Engineer: The target is a DUF4351 domain-containing protein from Nocardia: MTGADRLRAEGRVEGRVEGRAEGRVEGEAKVLIRQITRKFGIPSAQVADTVRSAGTAQLELWADRILTATTLDEIFAP

The starting nanobody, numbered sequentially along the chain: QVQLVETGGGLVQAGGSLRLSCAASGNISSIYLMGWFRQAPGKQRELVAAINDNGNPFYADSVKGRFTISRDNTKGSVYLQMNSLKPEDTAVYYCAALSEDAPDPFDFYWGRGTQVTVSS

Backbone model:
């Protein structure tokens, strides 16, 4: 096994772990986008991109806010 | 999987009315939004109206007050009542649905479309 093979193997394992973590965050973003869509209609590309680029803590904050929000701005406020 | 079939298109005089129907079949219990898009020649497909699984409607500004979307809560059907039609409403109208069973929240199921032509 060459050093190149070892680096590719390690990159593949690390990629799978990051992929699972990113998959969980992606899953949470997908759920939030569906809830936004259900409540406010089809979102703009900008809103969708904002949600897709956010981390878990941000997504959970917005998921809490959507329960009572009457506008999109209320969800995404600082 | 979801299949969508549109009916009700045709030729109508400006100022007139049409009612479009869309019947969904397949796994309709996972649908959380249904609606209508339209595409005129040389233009991008655009949202006209949508209705969620709670019955709350959403409209494009260009059709507010003239079009009404509704749904049958038992059959997976949606309707678009189009009043005060203008030549600018001429397009192919597509029924669309979003379902929780799709892998991406923007993976719509689409019907084949129905032509609406509004003559002046």

Analyst: Every structure and effect on binding here comes from computation, not experiment.

Engineer: Which way does Asn52Lys/Pro103Thr move binding?

Analyst: Predicted binding deteriorates sharply, with no reliable pose. Asn52 in CDR2 hydrogen-bonds to target Arg38's backbone, and Pro103's backbone in CDR3 bonds to target Lys30. Lysine may repel the arginine, or threonine may loosen the loop.

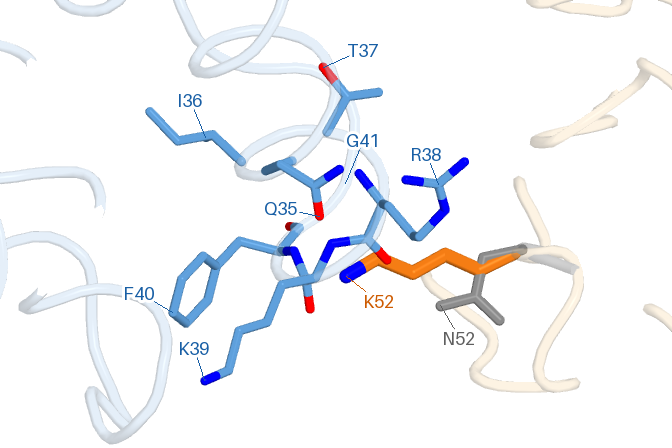
Asn52Lys overlaid on the earlier pose near target Arg38, with the old side chain gray, the new orange and target residues blue. Only one of the repeated predictions is pictured each time, with dashes for its possible hydrogen bonds; the text goes by what most predictions agree on, which may be fewer bonds.

Engineer: Could Phe58Trp/Ser99Gly/Phe106Leu strengthen binding?

Analyst: Yes, predicted binding improves, making this the best design so far. In CDR2, Trp58 keeps phenylalanine's packing on target Lys39, Phe40 and Gly41, adding a hydrogen bond to Phe40's backbone. In CDR3, Leu106 retains target Ile33 and Pro43 but releases Ala48 and Arg52. Gly99 gives up a faint contact with target Arg34, and Ala102 loses its backbone bond there. No single mutation can take credit.

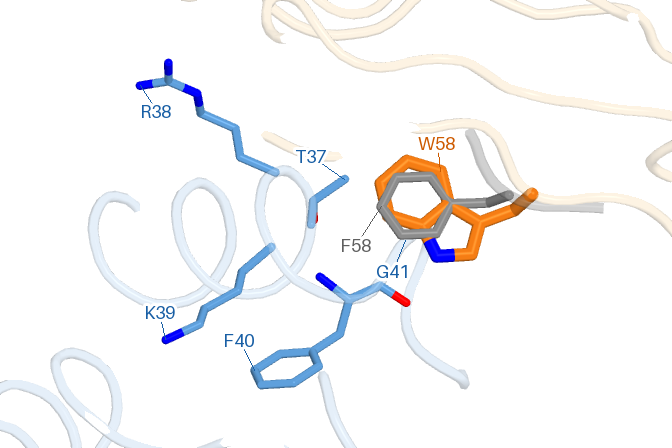
Phe58Trp beside target Lys39, Phe40 and Gly41.

Engineer: Does Pro105Leu gain or lose affinity?

Analyst: It loses much of its predicted affinity and has no dependable pose. Pro105 in CDR3 rests against the target helix at Lys30, Ile33 and Arg34. Leucine is also hydrophobic, but lacks the ring that may hold this loop in shape.

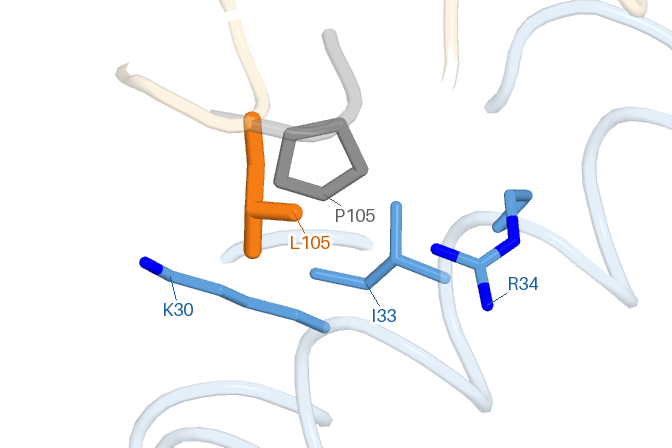
Pro105Leu overlaid on the earlier pose near target Lys30, Ile33 and Arg34.

Engineer: How does Leu98Asn affect affinity?

Analyst: Computed affinity falls steeply, leaving the pose uncertain. Leu98 only grazes target Thr37, so contacts explain little. Its nonpolar side chain may support CDR3 from within.

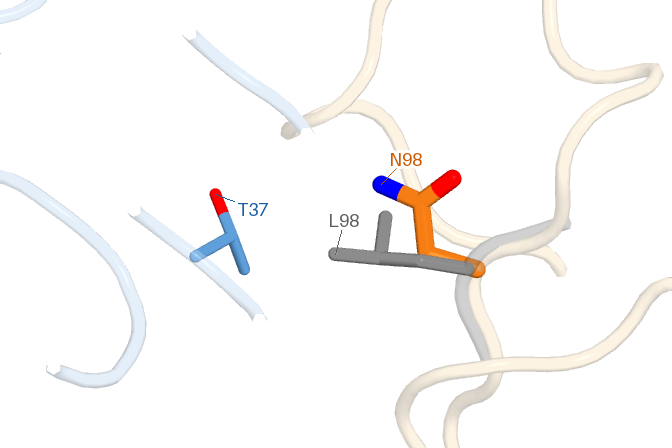
Leu98Asn overlaid on the earlier pose near target Thr37.

Engineer: In which direction does Asp53Gly/Phe108Ile shift binding?

Analyst: Far downward in the prediction, without a trustworthy pose. Glycine removes CDR2's salt bridge to target Arg38, while isoleucine replaces the CDR3 ring lying against target Ile42. Either could be responsible.

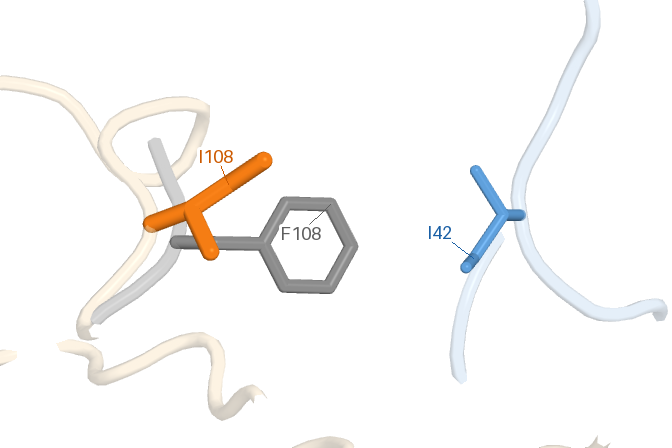
Phe108Ile overlaid on the earlier pose near target Ile42.

Engineer: Could Pro105Ile boost binding?

Analyst: No, it is predicted to weaken binding greatly, and no clear pose emerges. Another hydrophobic residue fails to replace proline against target Lys30, Ile33 and Arg34, suggesting that shape matters.

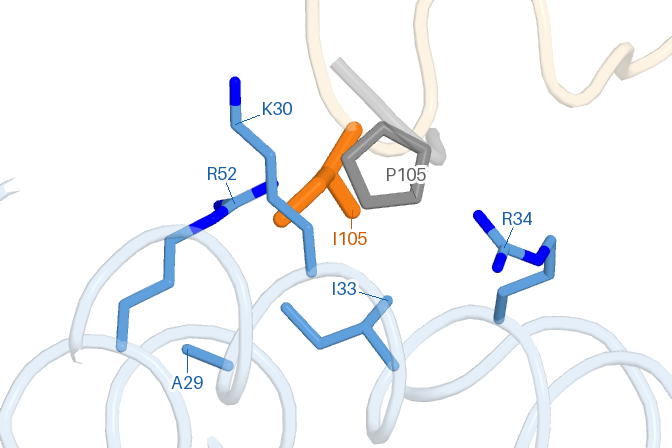
Pro105Ile overlaid on the earlier pose near target Lys30, Ile33 and Arg34.

Engineer: Is affinity gained or lost with Tyr32Phe/Leu33Phe?

Analyst: It is predicted to be lost. In CDR1, Phe32 keeps tyrosine's contacts with target Arg34, Thr37 and Arg38, and Phe33 reaches target Thr37 as well as Ile42. But framework Leu47 leaves Ile42, and Trp58 loses both its packing and its bond to target Phe40. Extra bulk at 33 may displace the target, though the missing hydroxyl could also matter.

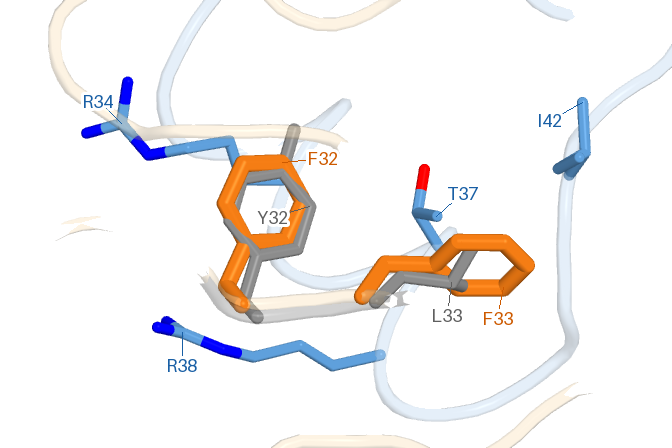
Tyr32Phe/Leu33Phe beside target Arg34, Thr37, Arg38 and Ile42.

Engineer: Evaluate Tyr32Phe/Ala102Asn/Pro105Asp.

Analyst: Modelled affinity drops heavily, and the pose is unresolved. Tyr32 loses its hydroxyl, and Ala102 has no stable target contact to lose. Putting a charge in place of proline beside target Ile33 is the likeliest cause, given the other trials at 105.

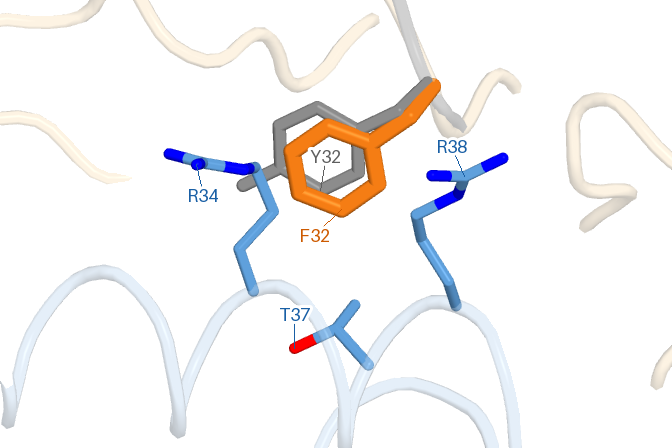
Tyr32Phe overlaid on the earlier pose near target Arg34, Thr37 and Arg38.

Engineer: Which way does binding go with Leu98Ser?

Analyst: Sharply down in the model, with no settled pose. Losing a faint contact with target Thr37 hardly accounts for that. Like asparagine, serine may be too polar to support the loop.

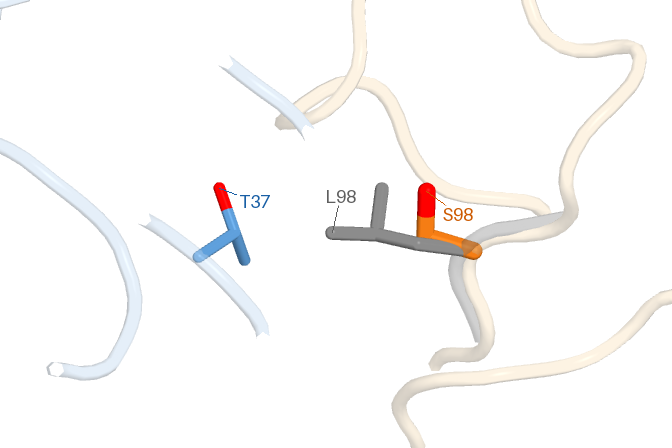
Leu98Ser overlaid on the earlier pose near target Thr37.

Engineer: Might Glu100Gly improve binding?

Analyst: No, binding is expected to weaken. Glu100 in CDR3 lies against target Arg34, which glycine scarcely reaches, and Trp58's bond to target Phe40 also disappears. A long acidic side chain probably suits this basic helix.

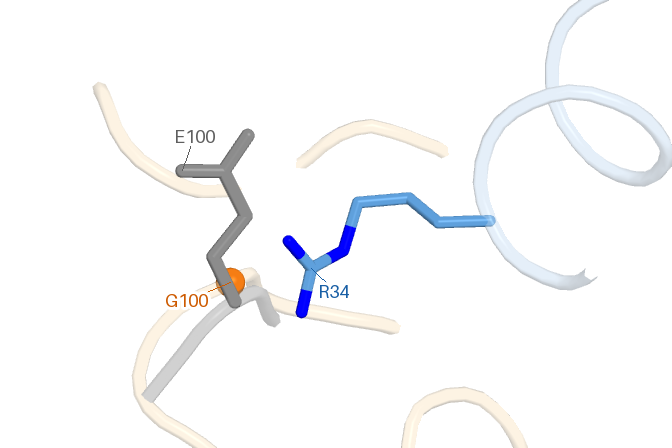
Glu100Gly beside target Arg34.

Engineer: Does the Pro105Trp variant gain or lose affinity?

Analyst: The predicted loss is large, with no credible pose. Tryptophan may crowd proline's spot against target Lys30, Ile33 and Arg34, and it too removes the backbone constraint.

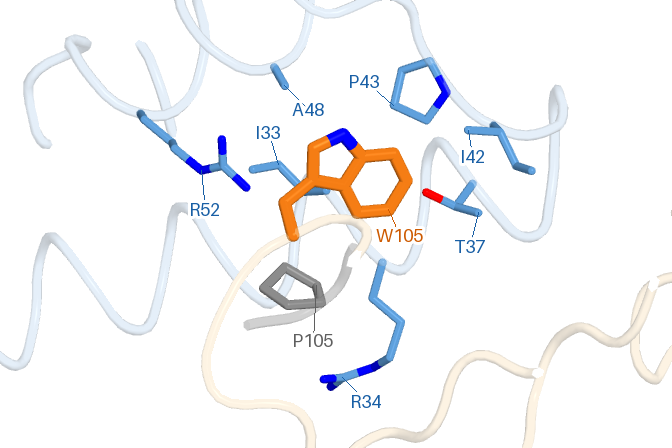
Pro105Trp overlaid on the earlier pose near target Ile33 and Arg34.

Engineer: What does Trp58Phe do to affinity?

Analyst: Computed affinity increases, giving a new best design so far. The restored phenylalanine gives up the bond to target Phe40 but still covers Lys39, Phe40 and Gly41, while the binder's Asn52 regains packing on target Arg38. The smaller ring may seat CDR2 better. The earlier gain therefore seems to come from Ser99Gly, Phe106Leu or both, and both stay.

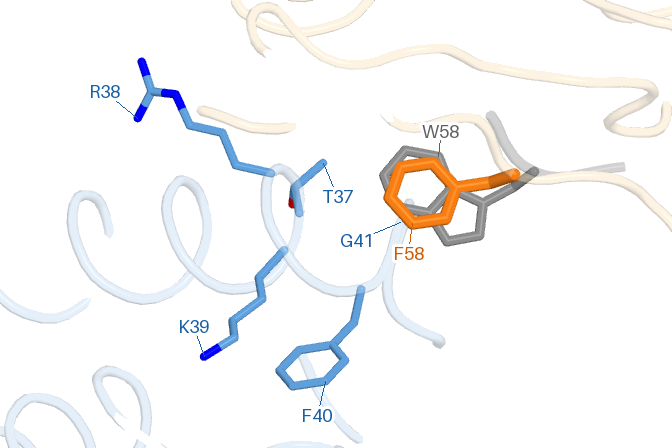
Trp58Phe beside target Lys39, Phe40 and Gly41.

Engineer: How does binding shift with Tyr32Arg/Pro103Tyr?

Analyst: It deteriorates severely in the prediction, and no pose is convincing. Arginine brings positive charge to where Tyr32 meets target Arg34 and Arg38. Replacing Pro103 may also disturb the backbone bond to target Lys30.

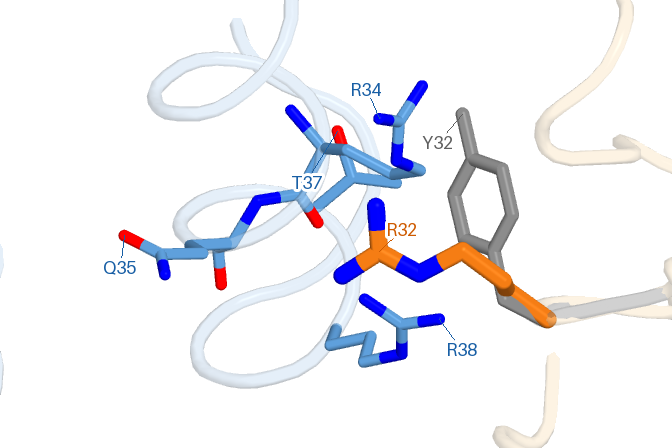
Tyr32Arg overlaid on the earlier pose near target Arg34, Thr37 and Arg38.

Engineer: Could Leu33Arg/Glu100Arg/Leu106His tighten binding?

Analyst: No, predicted binding is far weaker, with no firm pose. Leu33 and Leu106 provide nonpolar contacts with target Ile42 and with Ile33 and Pro43, respectively, and both become polar. Glu100, now salt-bridged to target Arg38, reverses charge. Each change could hurt.

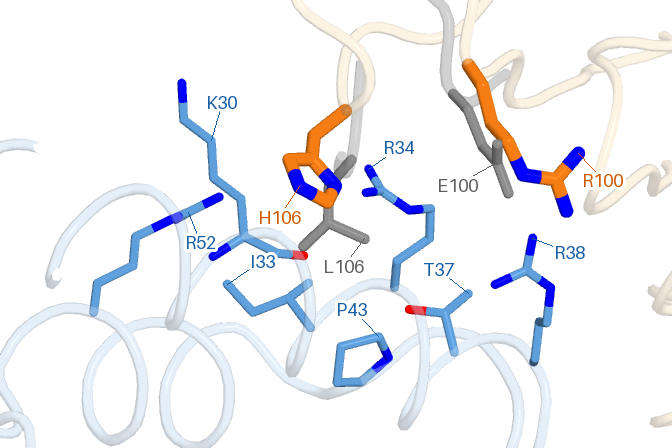
Leu106His and Glu100Arg overlaid on the earlier pose near target Ile33, Arg34, Arg38 and Pro43.

Engineer: Does Tyr32Asn/Leu98Thr/Phe108Asp gain or lose affinity?

Analyst: It loses heavily in the model, and its placement is unreliable. Polar side chains replace the ring against target Arg34, Thr37 and Arg38, the sensitive Leu98, and the ring against target Ile42. Their effects cannot be separated.

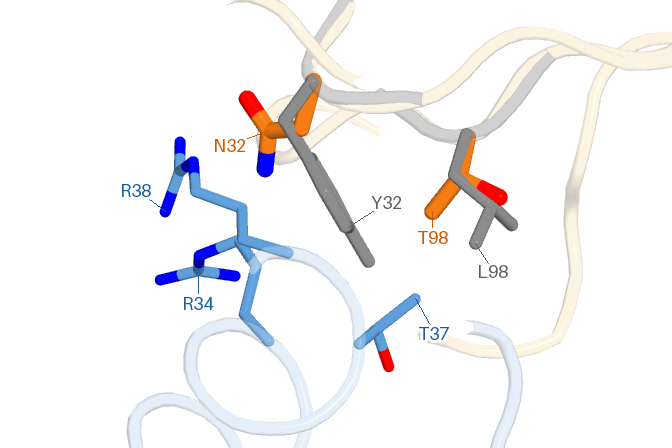
Tyr32Asn and Leu98Thr overlaid on the earlier pose near target Arg34, Thr37 and Arg38.

Engineer: Assess the effect of Asn54Tyr/Ala102Arg.

Analyst: Predicted affinity increases, and this becomes the best design so far. Neither original residue contacts the target steadily. Tyr54 in CDR2 just brushes target Arg38, and Arg102 in CDR3 still makes no lasting contact. However, the binder's Leu33 gains packing on target Thr37, and Glu100 adds a salt bridge to target Arg34, so the benefit may be indirect.

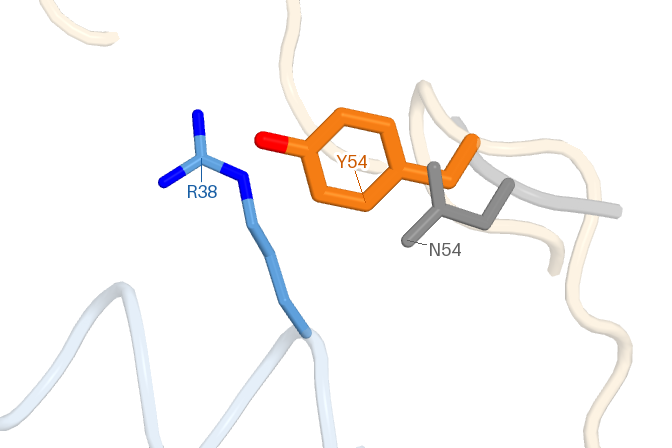
Asn54Tyr beside target Arg38.

Engineer: Which way does Asp53Glu/Tyr54Trp/Phe58Met take binding?

Analyst: Downward, by prediction. Glu53 keeps the salt bridge to target Arg38, and both it and Trp54 pack against that arginine. Met58, though, holds only target Gly41, losing Lys39 and Phe40. The missing flat ring plausibly outweighs the added packing.

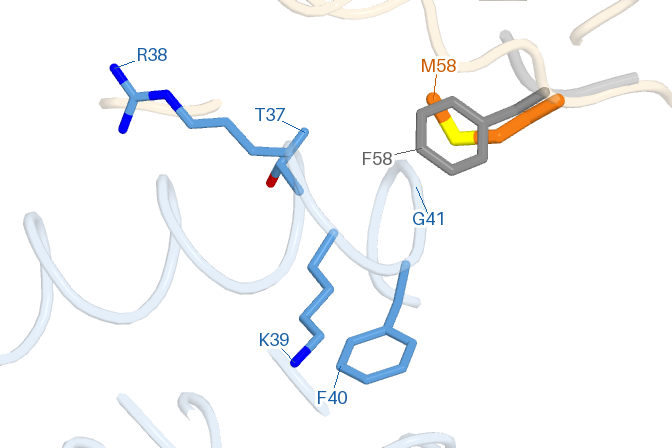
Phe58Met beside target Lys39, Phe40 and Gly41.

Engineer: Could Asp53Arg enhance binding?

Analyst: No, predicted binding is greatly reduced. The salt bridge to target Arg38 gives way to two positive charges close together. The binder's Asn52 also loses its packing on Arg38, and Glu100 its bridge to target Arg34. This lone mutation argues for an acid at 53.

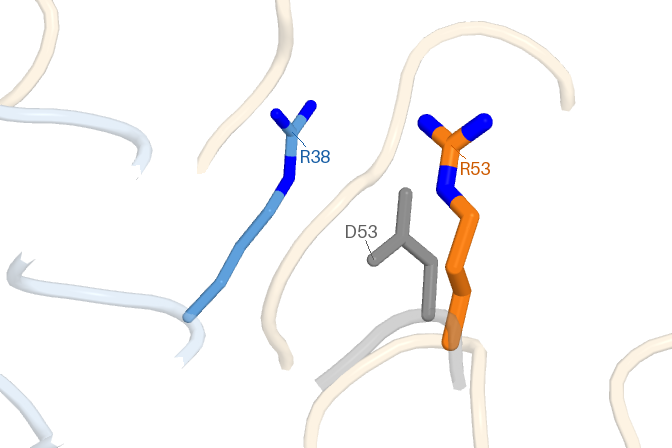
Asp53Arg beside target Arg38.

Engineer: Is affinity gained or lost with Leu33Gln/Asp53Ile/Leu106Ala?

Analyst: Much is lost in the prediction, with no well-defined pose. Glutamine puts a polar group at leucine's contact with target Thr37 and Ile42, isoleucine cannot bridge to target Arg38, and alanine offers less surface to target Ile33 and Pro43. All may contribute.

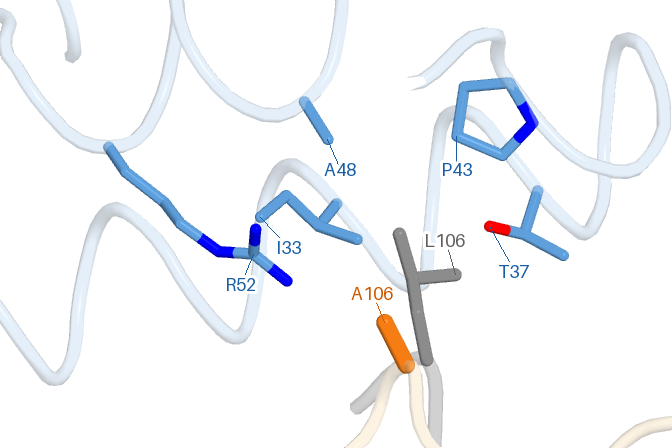
Leu106Ala overlaid on the earlier pose near target Ile33 and Pro43.

Engineer: Which design comes out best overall?

Analyst: The one carrying Asn54Tyr/Ser99Gly/Ala102Arg/Phe106Leu, with a confidently modelled interface and far better predicted binding than the start: QVQLVETGGGLVQAGGSLRLSCAASGNISSIYLMGWFRQAPGKQRELVAAINDYGNPFYADSVKGRFTISRDNTKGSVYLQMNSLKPEDTAVYYCAALGEDRPDPLDFYWGRGTQVTVSS

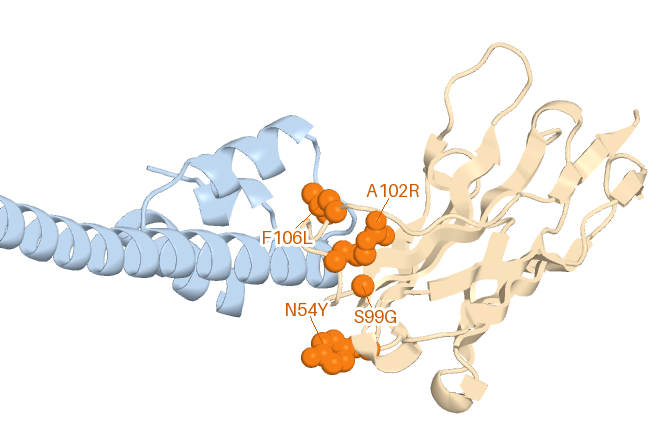
The final complex, with the target pale blue, the binder pale orange and side chains that differ from the start as orange spheres.

Engineer: What does this target want from a binder?

Analyst: The predictions favor acids facing its arginines: Asp53 to target Arg38, Glu100 to target Arg34 and Arg38, and Asp104 to target Arg52. The binder's Tyr32 lies along that basic helix, while Asn52 and Pro103 supply hydrogen bonds involving the backbone.

They also favor nonpolar packing. The binder's Leu33, Phe37, Leu47 and Phe108 surround target Ile42, Leu106 meets target Ile33 and Pro43, and phenylalanine suits position 58 better than tryptophan. Pro105 and Leu98 tolerate none of the replacements tried, perhaps because they shape CDR3.

Avoid positive charge directly facing target Arg38, polar residues at 98 or the nonpolar contacts, and losing the proline at 105. An extra contact or hydrogen bond does not guarantee better predicted binding.